Changing a minibinder against a DUF4242 domain-containing protein

What is the target, and how does the starting design sit on it? The target is a DUF4242 domain-containing protein from Leptolyngbya, and the sequence shown may be one domain of it. The binder is a minibinder of 80 residues.

Target sequence: MSLVIVETVAEQPLTDAYLEEAVEIALPCLQARGITWLHSLLSRDRAQMICLYDSPDAATVRNAYAHLGVQKRAIWSGEMIPNRSRPQPNSADRSVIEAHSPASSAPDWNRIHQQFSQCCRELGVNWLRSYLSLDRTSAVYELEGLDAETIRNVSRKLGTSFDRIWSAHLLMP

Starting binder sequence: MNLPALREFVSQPGYKPENLLAGAKKKGDDDDDDIDRLKAQFGIAFKLAVAFKELGDKKSAAEHKKVATALAEELDRRSQ

Here is the predicted structure of the unmutated complex.
Amino acid sequence: MSLVIVETVAEQPLTDAYLEEAVEIALPCLQARGITWLHSLLSRDRAQMICLYDSPDAATVRNAYAHLGVQKRAIWSGEMIPNRSRPQPNSADRSVIEAHSPASSAPDWNRIHQQFSQCCRELGVNWLRSYLSLDRTSAVYELEGLDAETIRNVSRKLGTSFDRIWSAHLLMP
Amino acid sequence: MNLPALREFVSQPGYKPENLLAGAKKKGDDDDDDIDRLKAQFGIAFKLAVAFKELGDKKSAAEHKKVATALAEELDRRSQ
Repeated sequence: MSLVIVETVAEQPLTDAYLEEAVEIALPCLQARGITWLHSLLSRDRAQMICLYDSPDAATVRNAYAHLGVQKRAIWSGEMIPNRSRPQPNSADRSVIEAHSPASSAPDWNRIHQQFSQCCRELGVNWLRSYLSLDRTSAVYELEGLDAETIRNVSRKLGTSFDRIWSAHLLMP
Repeated sequence: MNLPALREFVSQPGYKPENLLAGAKKKGDDDDDDIDRLKAQFGIAFKLAVAFKELGDKKSAAEHKKVATALAEELDRRSQ
């Protein structure tokens, strides 16, 4: 079993009706394949979403999405790295930071994570956990929700390895 | 498919939600064209279920949800 991340970009905002029908119709098909939905991060504008699964592998999730004709931007296997020194959040508000490295290694990601940790300490940001791709080319950082000013300050401090930061709402099973 | 296209689809003479299930269980229908047809029918049924739910038409939403579920089950059956 491994952590599988699915990134979705929607042409139209994902409505509550869409999400409810997806859970009721599609989730049983995923479960029959040994896929467990862990949680999702839905952007504030509802135009993008990151879904996290426990699955035998990424191919199992890819095949399930293909059988249902569900669009996705990316599917990858990863490792969840918790920030054990932070308290659990008491709201569903989140911020998401996406990062990449075209020539990654464990030392390079250690430096990137160290820079990120320092940025979070300086700005008072609660970094909850990260998801690092197994091929070490991509990472997703999950934080407690930030206001727009803090998002801008984080964006200025982060280097070229950090692509995007967006506000999200946590969706749970 | 967008809302105008879905509205046109359900306005066709003789349309019934269960017509999307027609031929889904035919024996020997394993070629790529049949699977692509089932995926298209599932996509239509799913989008209609969502659209009717958003409009507050619970009966039509439930009818199309039932059809979408049956098509998803058939697609799964063919993958085994």

The binder lies across target helices that run through Ala17 to Arg33 and Ala66 to Leu68, with the nearby loop residues Thr15, Gly69 and Val70 at the edges. This surface mixes acidic residues (Glu20, Glu21, Glu24) with nonpolar ones (Ala17, Ile25, Leu68). The binder meets it with its third and fourth helices. In the third, Phe42, Phe46 and Val50 supply nonpolar contact, Lys53 pairs with Glu20 and Glu21, Lys39 hydrogen-bonds to the backbone of Ala66, and Glu54 hydrogen-bonds to Thr15. In the fourth, Lys65 pairs with Glu24 and Asp76 with Arg33, while Ala68 touches Ile25 and Ser79 touches His67.

Structures and outcomes alike are computed estimates, and no binding has been measured. Each step changes the reference, meaning the best design so far, and a mutation is carried forward only when the result is predicted to be better. The starting design is the first reference.

1. Does K53R, in the binder's third helix, weaken binding? Prediction: Yes, it does, plainly though not drastically. Lys53 lies against the target's Ala17, Glu20 and Glu21 and forms salt bridges with both glutamates. Arg53 keeps all of that, as expected for another positive side chain. The one listed loss is elsewhere, where the binder's Ala68 no longer touches Ile25. That is thin evidence, and the contacts don't really explain the drop. Lys53 stays.

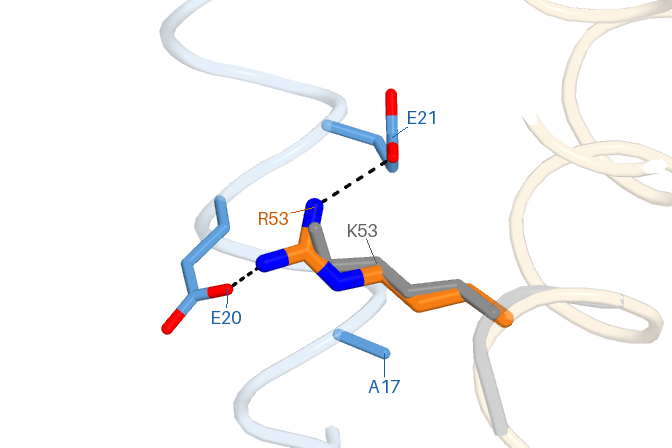
K53R with the target's Ala17, Glu20 and Glu21; the old side chain is gray, the new one orange and the target's residues blue. The close-ups each come from a single predicted structure, whose polar contacts are dashed; the discussion ignores those that don't recur across predictions.

2. Should I expect G43Q, also in the third helix, to leave binding to the target intact, or change it? Prediction: Change it, for the better. Gly43 has no side chain to offer and makes no steady contact with the target. Gln43 hydrogen-bonds through its side chain to the backbone of the target's Leu68 and Gly69. A polar side chain where there was none probably accounts for the gain. Gln43 joins the reference.

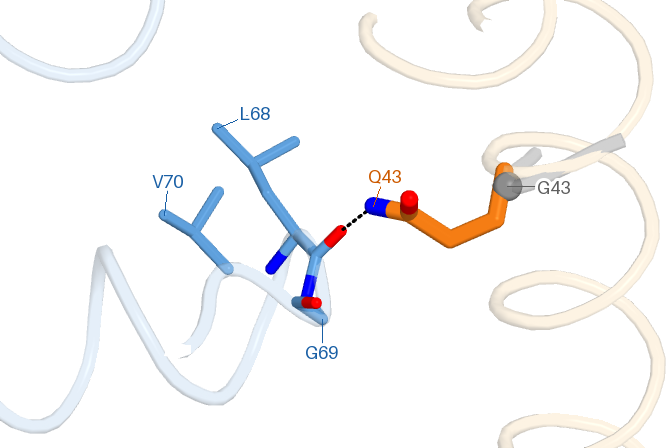
G43Q with the target's Leu68, Gly69 and Val70.

3. Say we engineered D76E into the binder's fourth helix. Gain, loss, or no real change in binding? Prediction: No real change. Asp76 touches the target's Cys29 and forms a salt bridge with Arg33. Glu76 keeps the salt bridge and touches Ala32 instead of Cys29. The preserved negative charge likely explains the even result. The reference keeps Asp76.

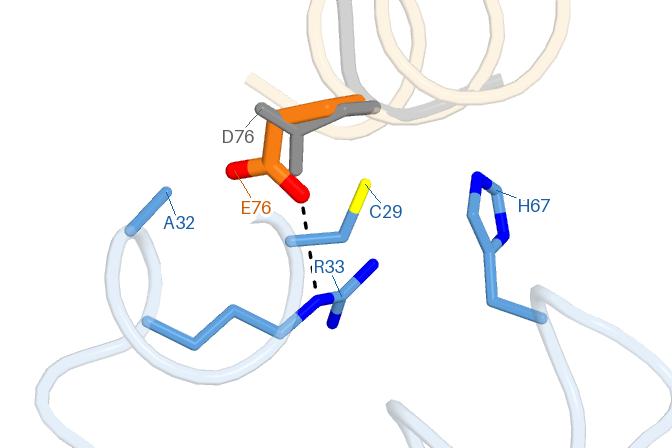
D76E with the target's Cys29, Ala32, Arg33 and His67.

4. Do F46M and K53S in the third helix, together with L75V in the fourth, weaken binding? Prediction: Yes, they do, by a large margin. In the reference, Phe46 covers the target's Tyr18, Glu21, Ala22 and Ile25, Lys53 holds its salt bridges to Glu20 and Glu21, and Leu75 only grazes His67. With all three changed, the model finds no reliable placement for the binder. Losing an aromatic ring and a positive charge together may be costly, but the step can't say which mutation matters most. None is kept.

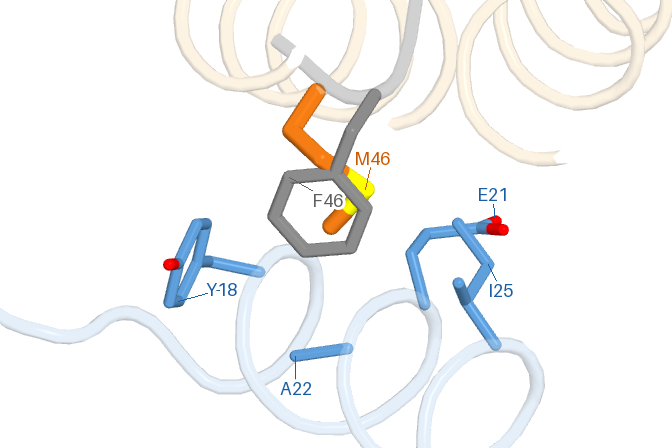
F46M with the target's Tyr18, Glu21, Ala22 and Ile25.

5. Should I expect A49L, in the third helix, to leave binding to the target intact, or change it? Prediction: Change it, for the better. Ala49 makes no steady contact, whereas Leu49 rests against the target's Glu21. Around it, Lys65 gains contact and a salt bridge with Glu21 but leaves Ile25, Val50 leaves Glu21, and Lys53 loses some contact with Glu20. The larger side chain probably helps by filling space that alanine leaves open. Leu49 joins the reference.

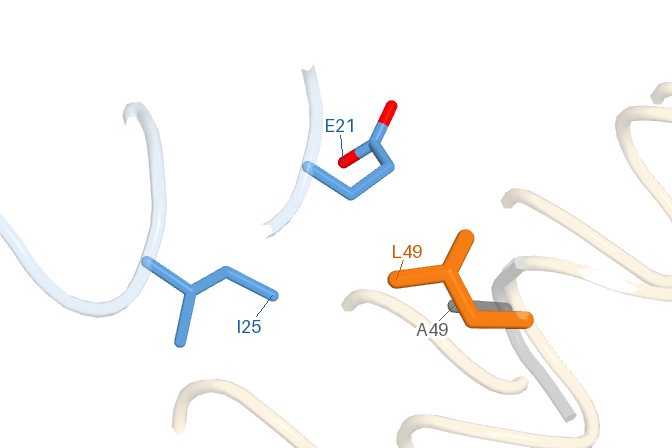
A49L with the target's Glu21 and Ile25.

6. Say we engineered Q43A and L49A into the third helix and D76A into the fourth. Gain, loss, or no real change in binding? Prediction: Loss, a plain one. Gln43 gives up its hydrogen bonds to the backbone of the target's Leu68 and Gly69, Leu49 its fuller contact with Glu21, and Asp76 its salt bridge with Arg33. Lys65 also loses Glu21, and Leu75 loses His67, while Val50, Lys53 and Lys65 regain smaller contacts. Alanine is probably too short and plain to replace these side chains, though the shares of the blame can't be separated. The reference is unchanged.

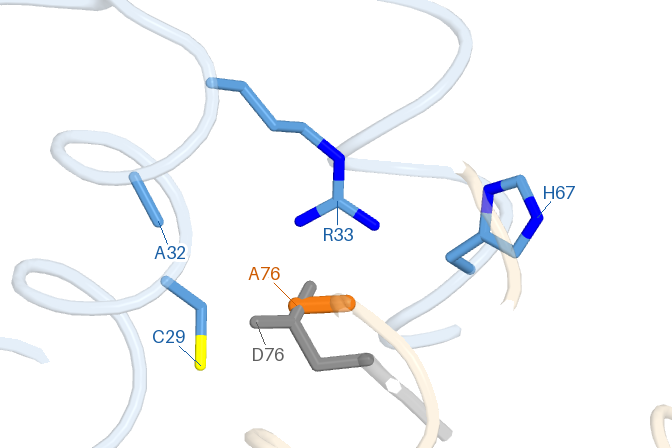
D76A with the target's Cys29, Ala32, Arg33 and His67.

7. Does D29G, in a binder loop, weaken binding? Prediction: No, binding looks unaffected. Neither Asp29 nor Gly29 has a steady contact with the target, so removing this charge probably takes nothing from the interface. The reference keeps Asp29.

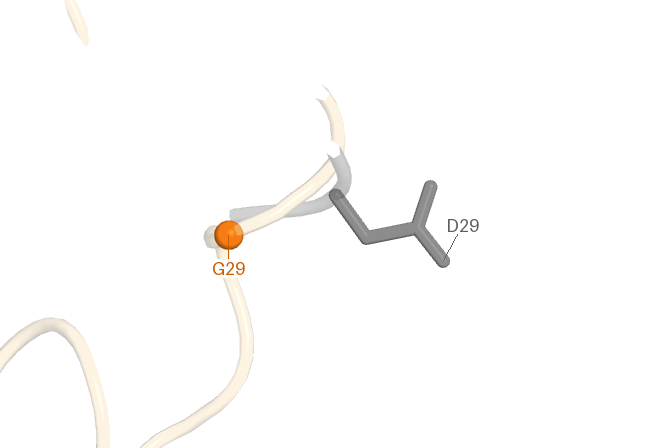
D29G, with no target residue close enough to be drawn.

8. Should I expect K53L in the third helix, with A72M and S79G in the fourth, to leave binding to the target intact, or change it? Prediction: Change it, much for the worse. Lys53 lies along the target's Ala17 and Glu21 and forms salt bridges with Glu20 and Glu21. Ala72 lightly meets Ile25 and Leu68, and Ser79 hydrogen-bonds to Arg33 and touches His67. The changed binder has no dependable modelled position. Leucine can't pair with the glutamates, which may contribute, but the three mutations were tried only together. All are dropped.

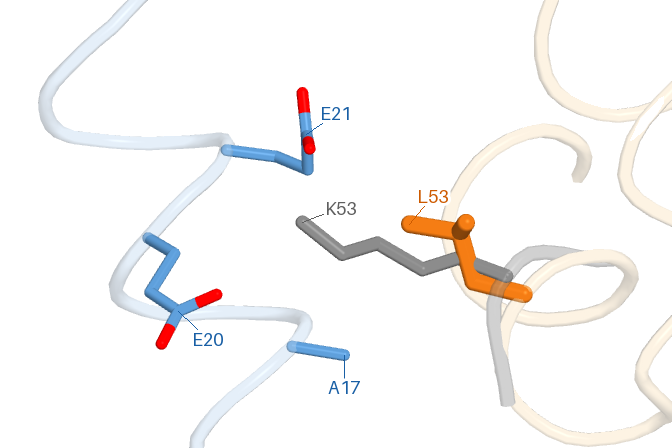
K53L with the target's Ala17, Glu20 and Glu21.

9. Say we engineered L49F into the third helix. Gain, loss, or no real change in binding? Prediction: Loss, and a large one. Leu49 sits against the target's Glu21; with Phe49, the model can't place the binder with confidence. Leucine was predicted to improve on alanine here, so some bulk is welcome, but the aromatic ring is probably too big. Leu49 stays.

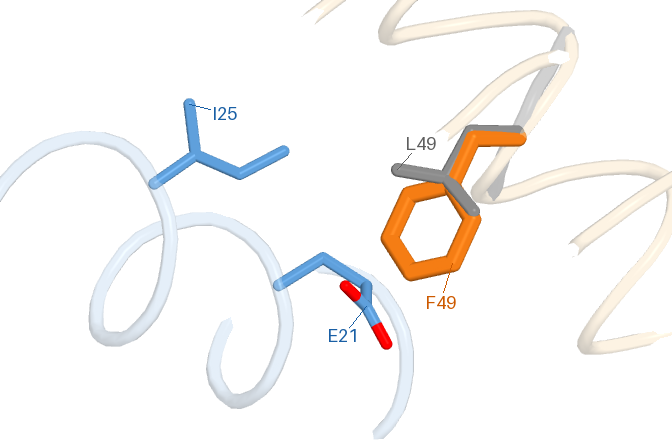
L49F, laid onto the earlier design's pose, with the target's Glu21 and Ile25.

10. Does F42E, in the third helix, weaken binding? Prediction: Yes, it does, severely. Phe42 lies against the target's Ile25 and Leu68. Glu42 has only slight contact with His67 and Leu68, and its neighbours suffer too: Lys39 loses His67, and Gln43 loses its hydrogen bond to the backbone of Leu68. A charged side chain is likely a poor partner for nonpolar Ile25 and Leu68. Phe42 stays.

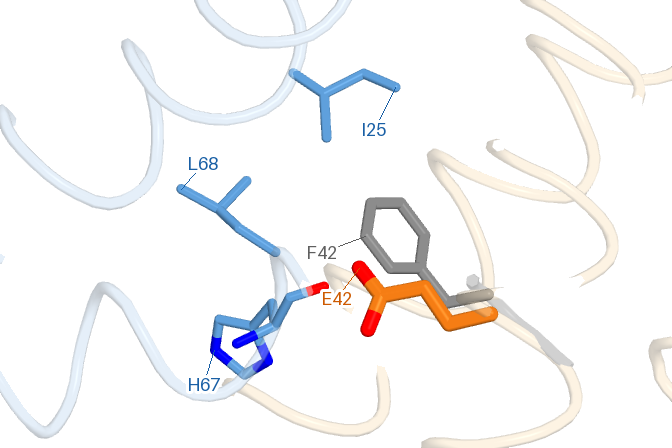
F42E with the target's Ile25, His67 and Leu68.

11. Should I expect F42Y, at the same position, to leave binding to the target intact, or change it? Prediction: Leave it intact. Tyr42 rests on the target's Ile25 and Leu68 just as Phe42 does. Both are aromatic and similar in size, which probably explains the match. The reference still has Phe42.

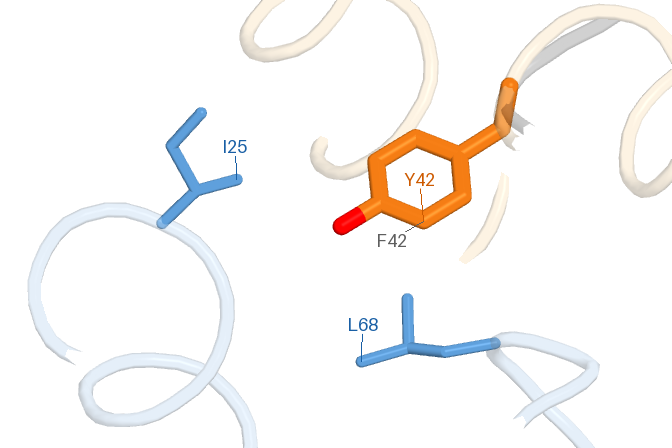
F42Y with the target's Ile25 and Leu68.

12. Say we engineered A68E into the fourth helix. Gain, loss, or no real change in binding? Prediction: Loss, again a large one. Ala68 makes only light contact with the target's Ile25, and with Glu68 no trustworthy placement emerges. Glutamate brings both size and charge to a spot beside a nonpolar residue, and either could be the trouble. Ala68 stays.

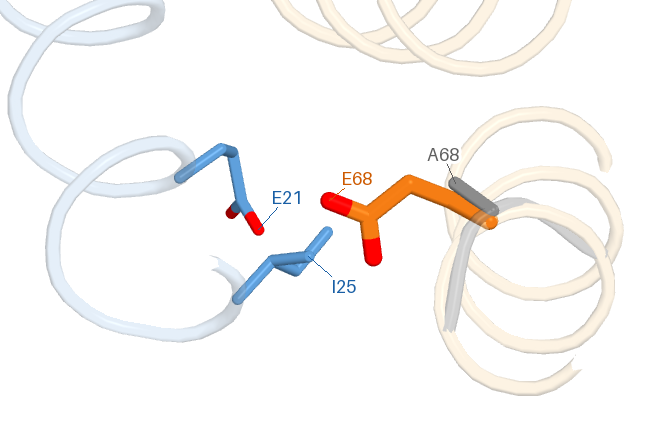
A68E, laid onto the earlier design's pose, with the target's Glu21 and Ile25.

13. Does H64Y, in the fourth helix, weaken binding? Prediction: No, it strengthens it. Yet neither His64 nor Tyr64 has a steady contact with the target, and no other contact is seen to change. The gain therefore has no explanation at the interface. Tyr64 joins the reference.

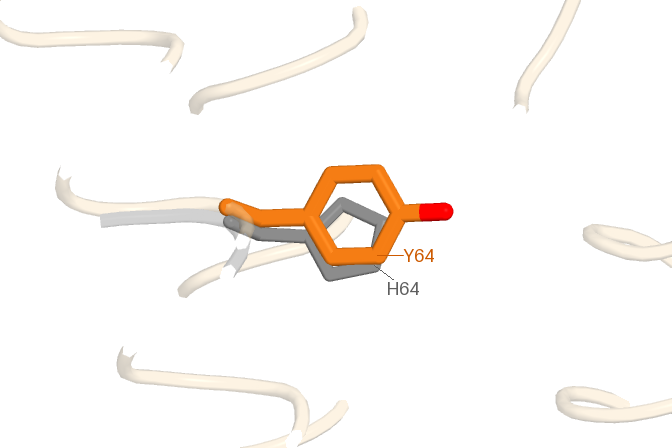
H64Y, with no target residue close enough to be drawn.

14. Should I expect K39R, in the third helix, to leave binding to the target intact, or change it? Prediction: Leave it intact. Lys39 hydrogen-bonds to the backbone of the target's Ala66 and touches His67. Arg39 does the same and adds a hydrogen bond to the backbone of His67. Both side chains are long and positive, which fits the even result. The reference keeps Lys39.

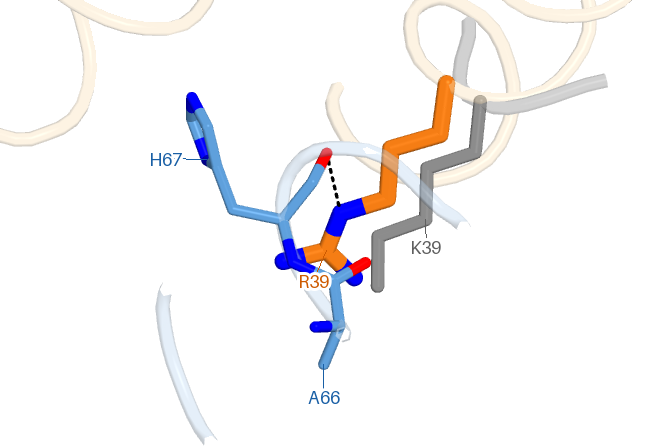
K39R with the target's Ala66 and His67.

15. Say we engineered A68F into the fourth helix. Gain, loss, or no real change in binding? Prediction: Loss, a large one. Phe68 actually makes firmer contact with the target's Ile25 than Ala68 does, and Val50 gains Glu21. But Lys39 loses both its hydrogen bond to the backbone of Ala66 and its contact with His67, and Phe42 loses Ile25. The ring is probably too large for this spot and costs more contact than it brings. Ala68 stays.

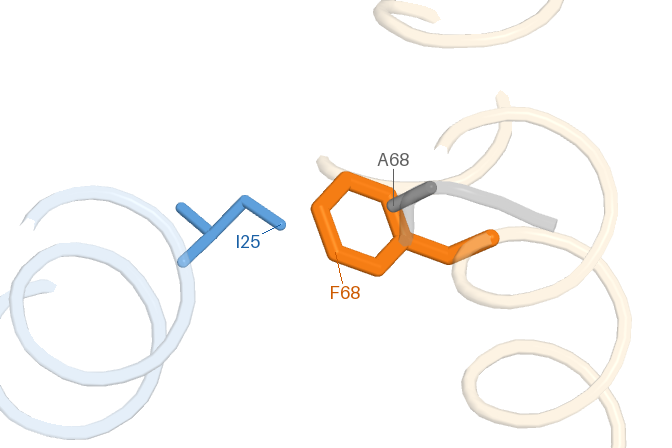
A68F with the target's Ile25.

16. Does E54D, in the third helix, weaken binding? Prediction: Yes, it does, plainly. Glu54 hydrogen-bonds to the target's Thr15 and also touches Ala17. Asp54 keeps the hydrogen bond but loses Ala17. The charge is the same, so the shorter side chain is the likely reason. Glu54 stays.

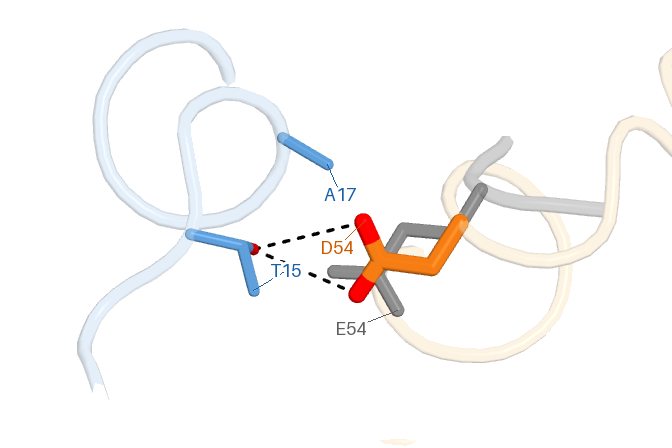
E54D with the target's Thr15 and Ala17.

17. Should I expect K39R and F42Y in the third helix, combined with D76T in the fourth, to leave binding to the target intact, or change it? Prediction: Change it, for the better. Arg39 hydrogen-bonds to the backbone of the target's Ala66 and His67 and now reaches Leu68 and Gly69 as well as His67. Tyr42 keeps Ile25 and Leu68. Thr76, being uncharged, gives up the salt bridge with Arg33 and only skims Cys29, Ala32 and His67. The wider reach of Arg39 may help, but K39R and F42Y each made no real difference alone, and D76T was never tried alone, so the credit stays shared. All three join the reference.

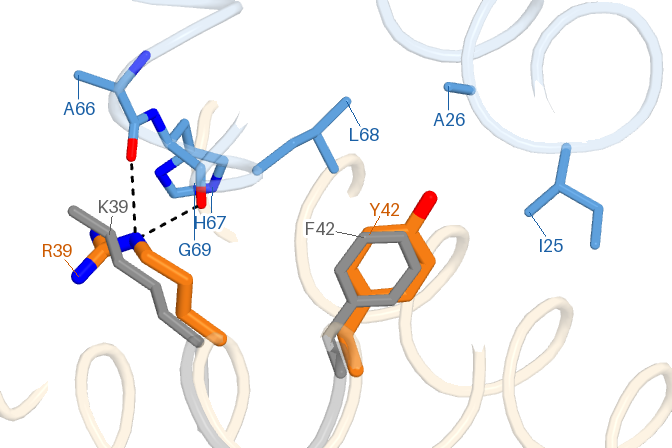
K39R and F42Y with the target's Ile25, Ala26, Ala66, His67, Leu68 and Gly69.

18. Say we engineered L49V into the third helix, and K65A and A72I into the fourth. Gain, loss, or no real change in binding? Prediction: Loss, a plain one. Val49 still touches the target's Glu21, and Ile72 gains Cys29 and Leu68. Ala65, however, gives up the contacts and salt bridges Lys65 made with Glu21 and Glu24, and Arg39 loses the backbone of Ala66 along with Leu68 and Gly69. The missing positive charge is a plausible cause, not an isolated one. None is kept.

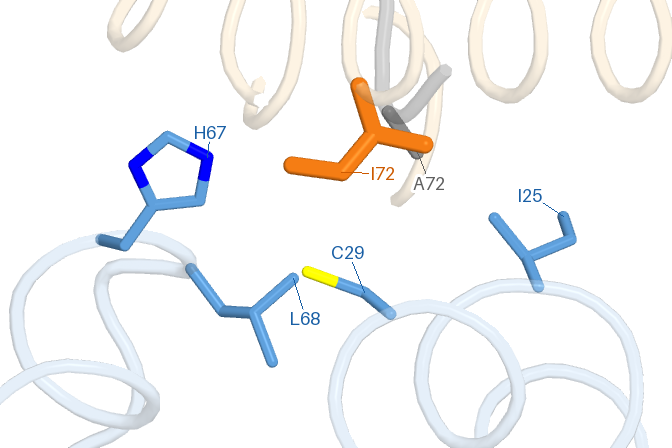
A72I with the target's Ile25, Cys29, His67 and Leu68.

Which design comes out best? The reference reached with K39R, F42Y and D76T, which also carries G43Q, A49L and H64Y, is predicted to bind far better than the starting design.

Final binder sequence: MNLPALREFVSQPGYKPENLLAGAKKKGDDDDDDIDRLRAQYQIAFKLLVAFKELGDKKSAAEYKKVATALAEELTRRSQ

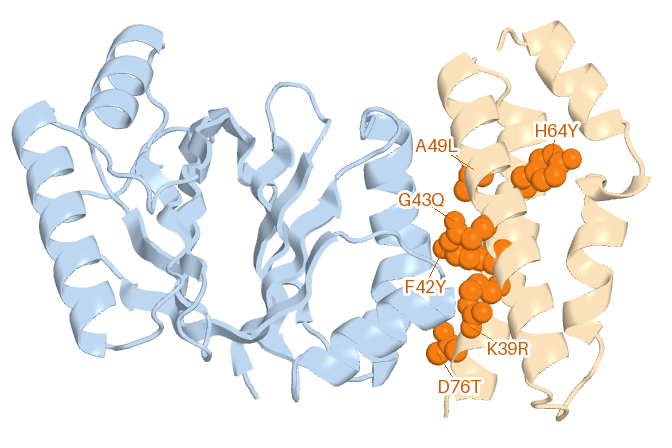
The whole final complex, with the target pale blue, the binder pale orange and the side chains that differ from the start shown as orange spheres.

What does this target want from a binder? The predictions favor a third helix that carries most of the interface. Position 42 wants an aromatic ring against Ile25 and Leu68: Phe and Tyr do equally well alone, and Glu fails badly. Position 43 favors Gln, which reaches the backbone near Leu68, over Gly. Position 49 favors Leu over Ala, while Phe appears too big. Position 39 suits a long positive side chain, Lys or Arg.

Next to the acidic residues, Lys53 is the safest choice. Arg was predicted to be worse despite keeping the salt bridges, and Ser and Leu appeared only in combinations that failed. Lys65 also pairs with glutamates, though its loss was tested only alongside other mutations. Position 54 prefers Glu to the shorter Asp. Phe46 makes broad contact, but its one replacement came in a mixed step, so its own worth is unproven.

On the fourth helix, position 68 should stay small, since both Glu and Phe were predicted to be far worse. Position 76 is less clear: Asp and Glu perform alike, Ala appeared in a losing combination and Thr in a winning one, so the salt bridge with Arg33 seems helpful at most, not essential. Tyr64 is favored for reasons the contacts don't show.

What should be avoided, then? Charge against the Ile25 and Leu68 surface, bulk at position 68, an aromatic ring at position 49, and trading away the lysines that face the glutamates.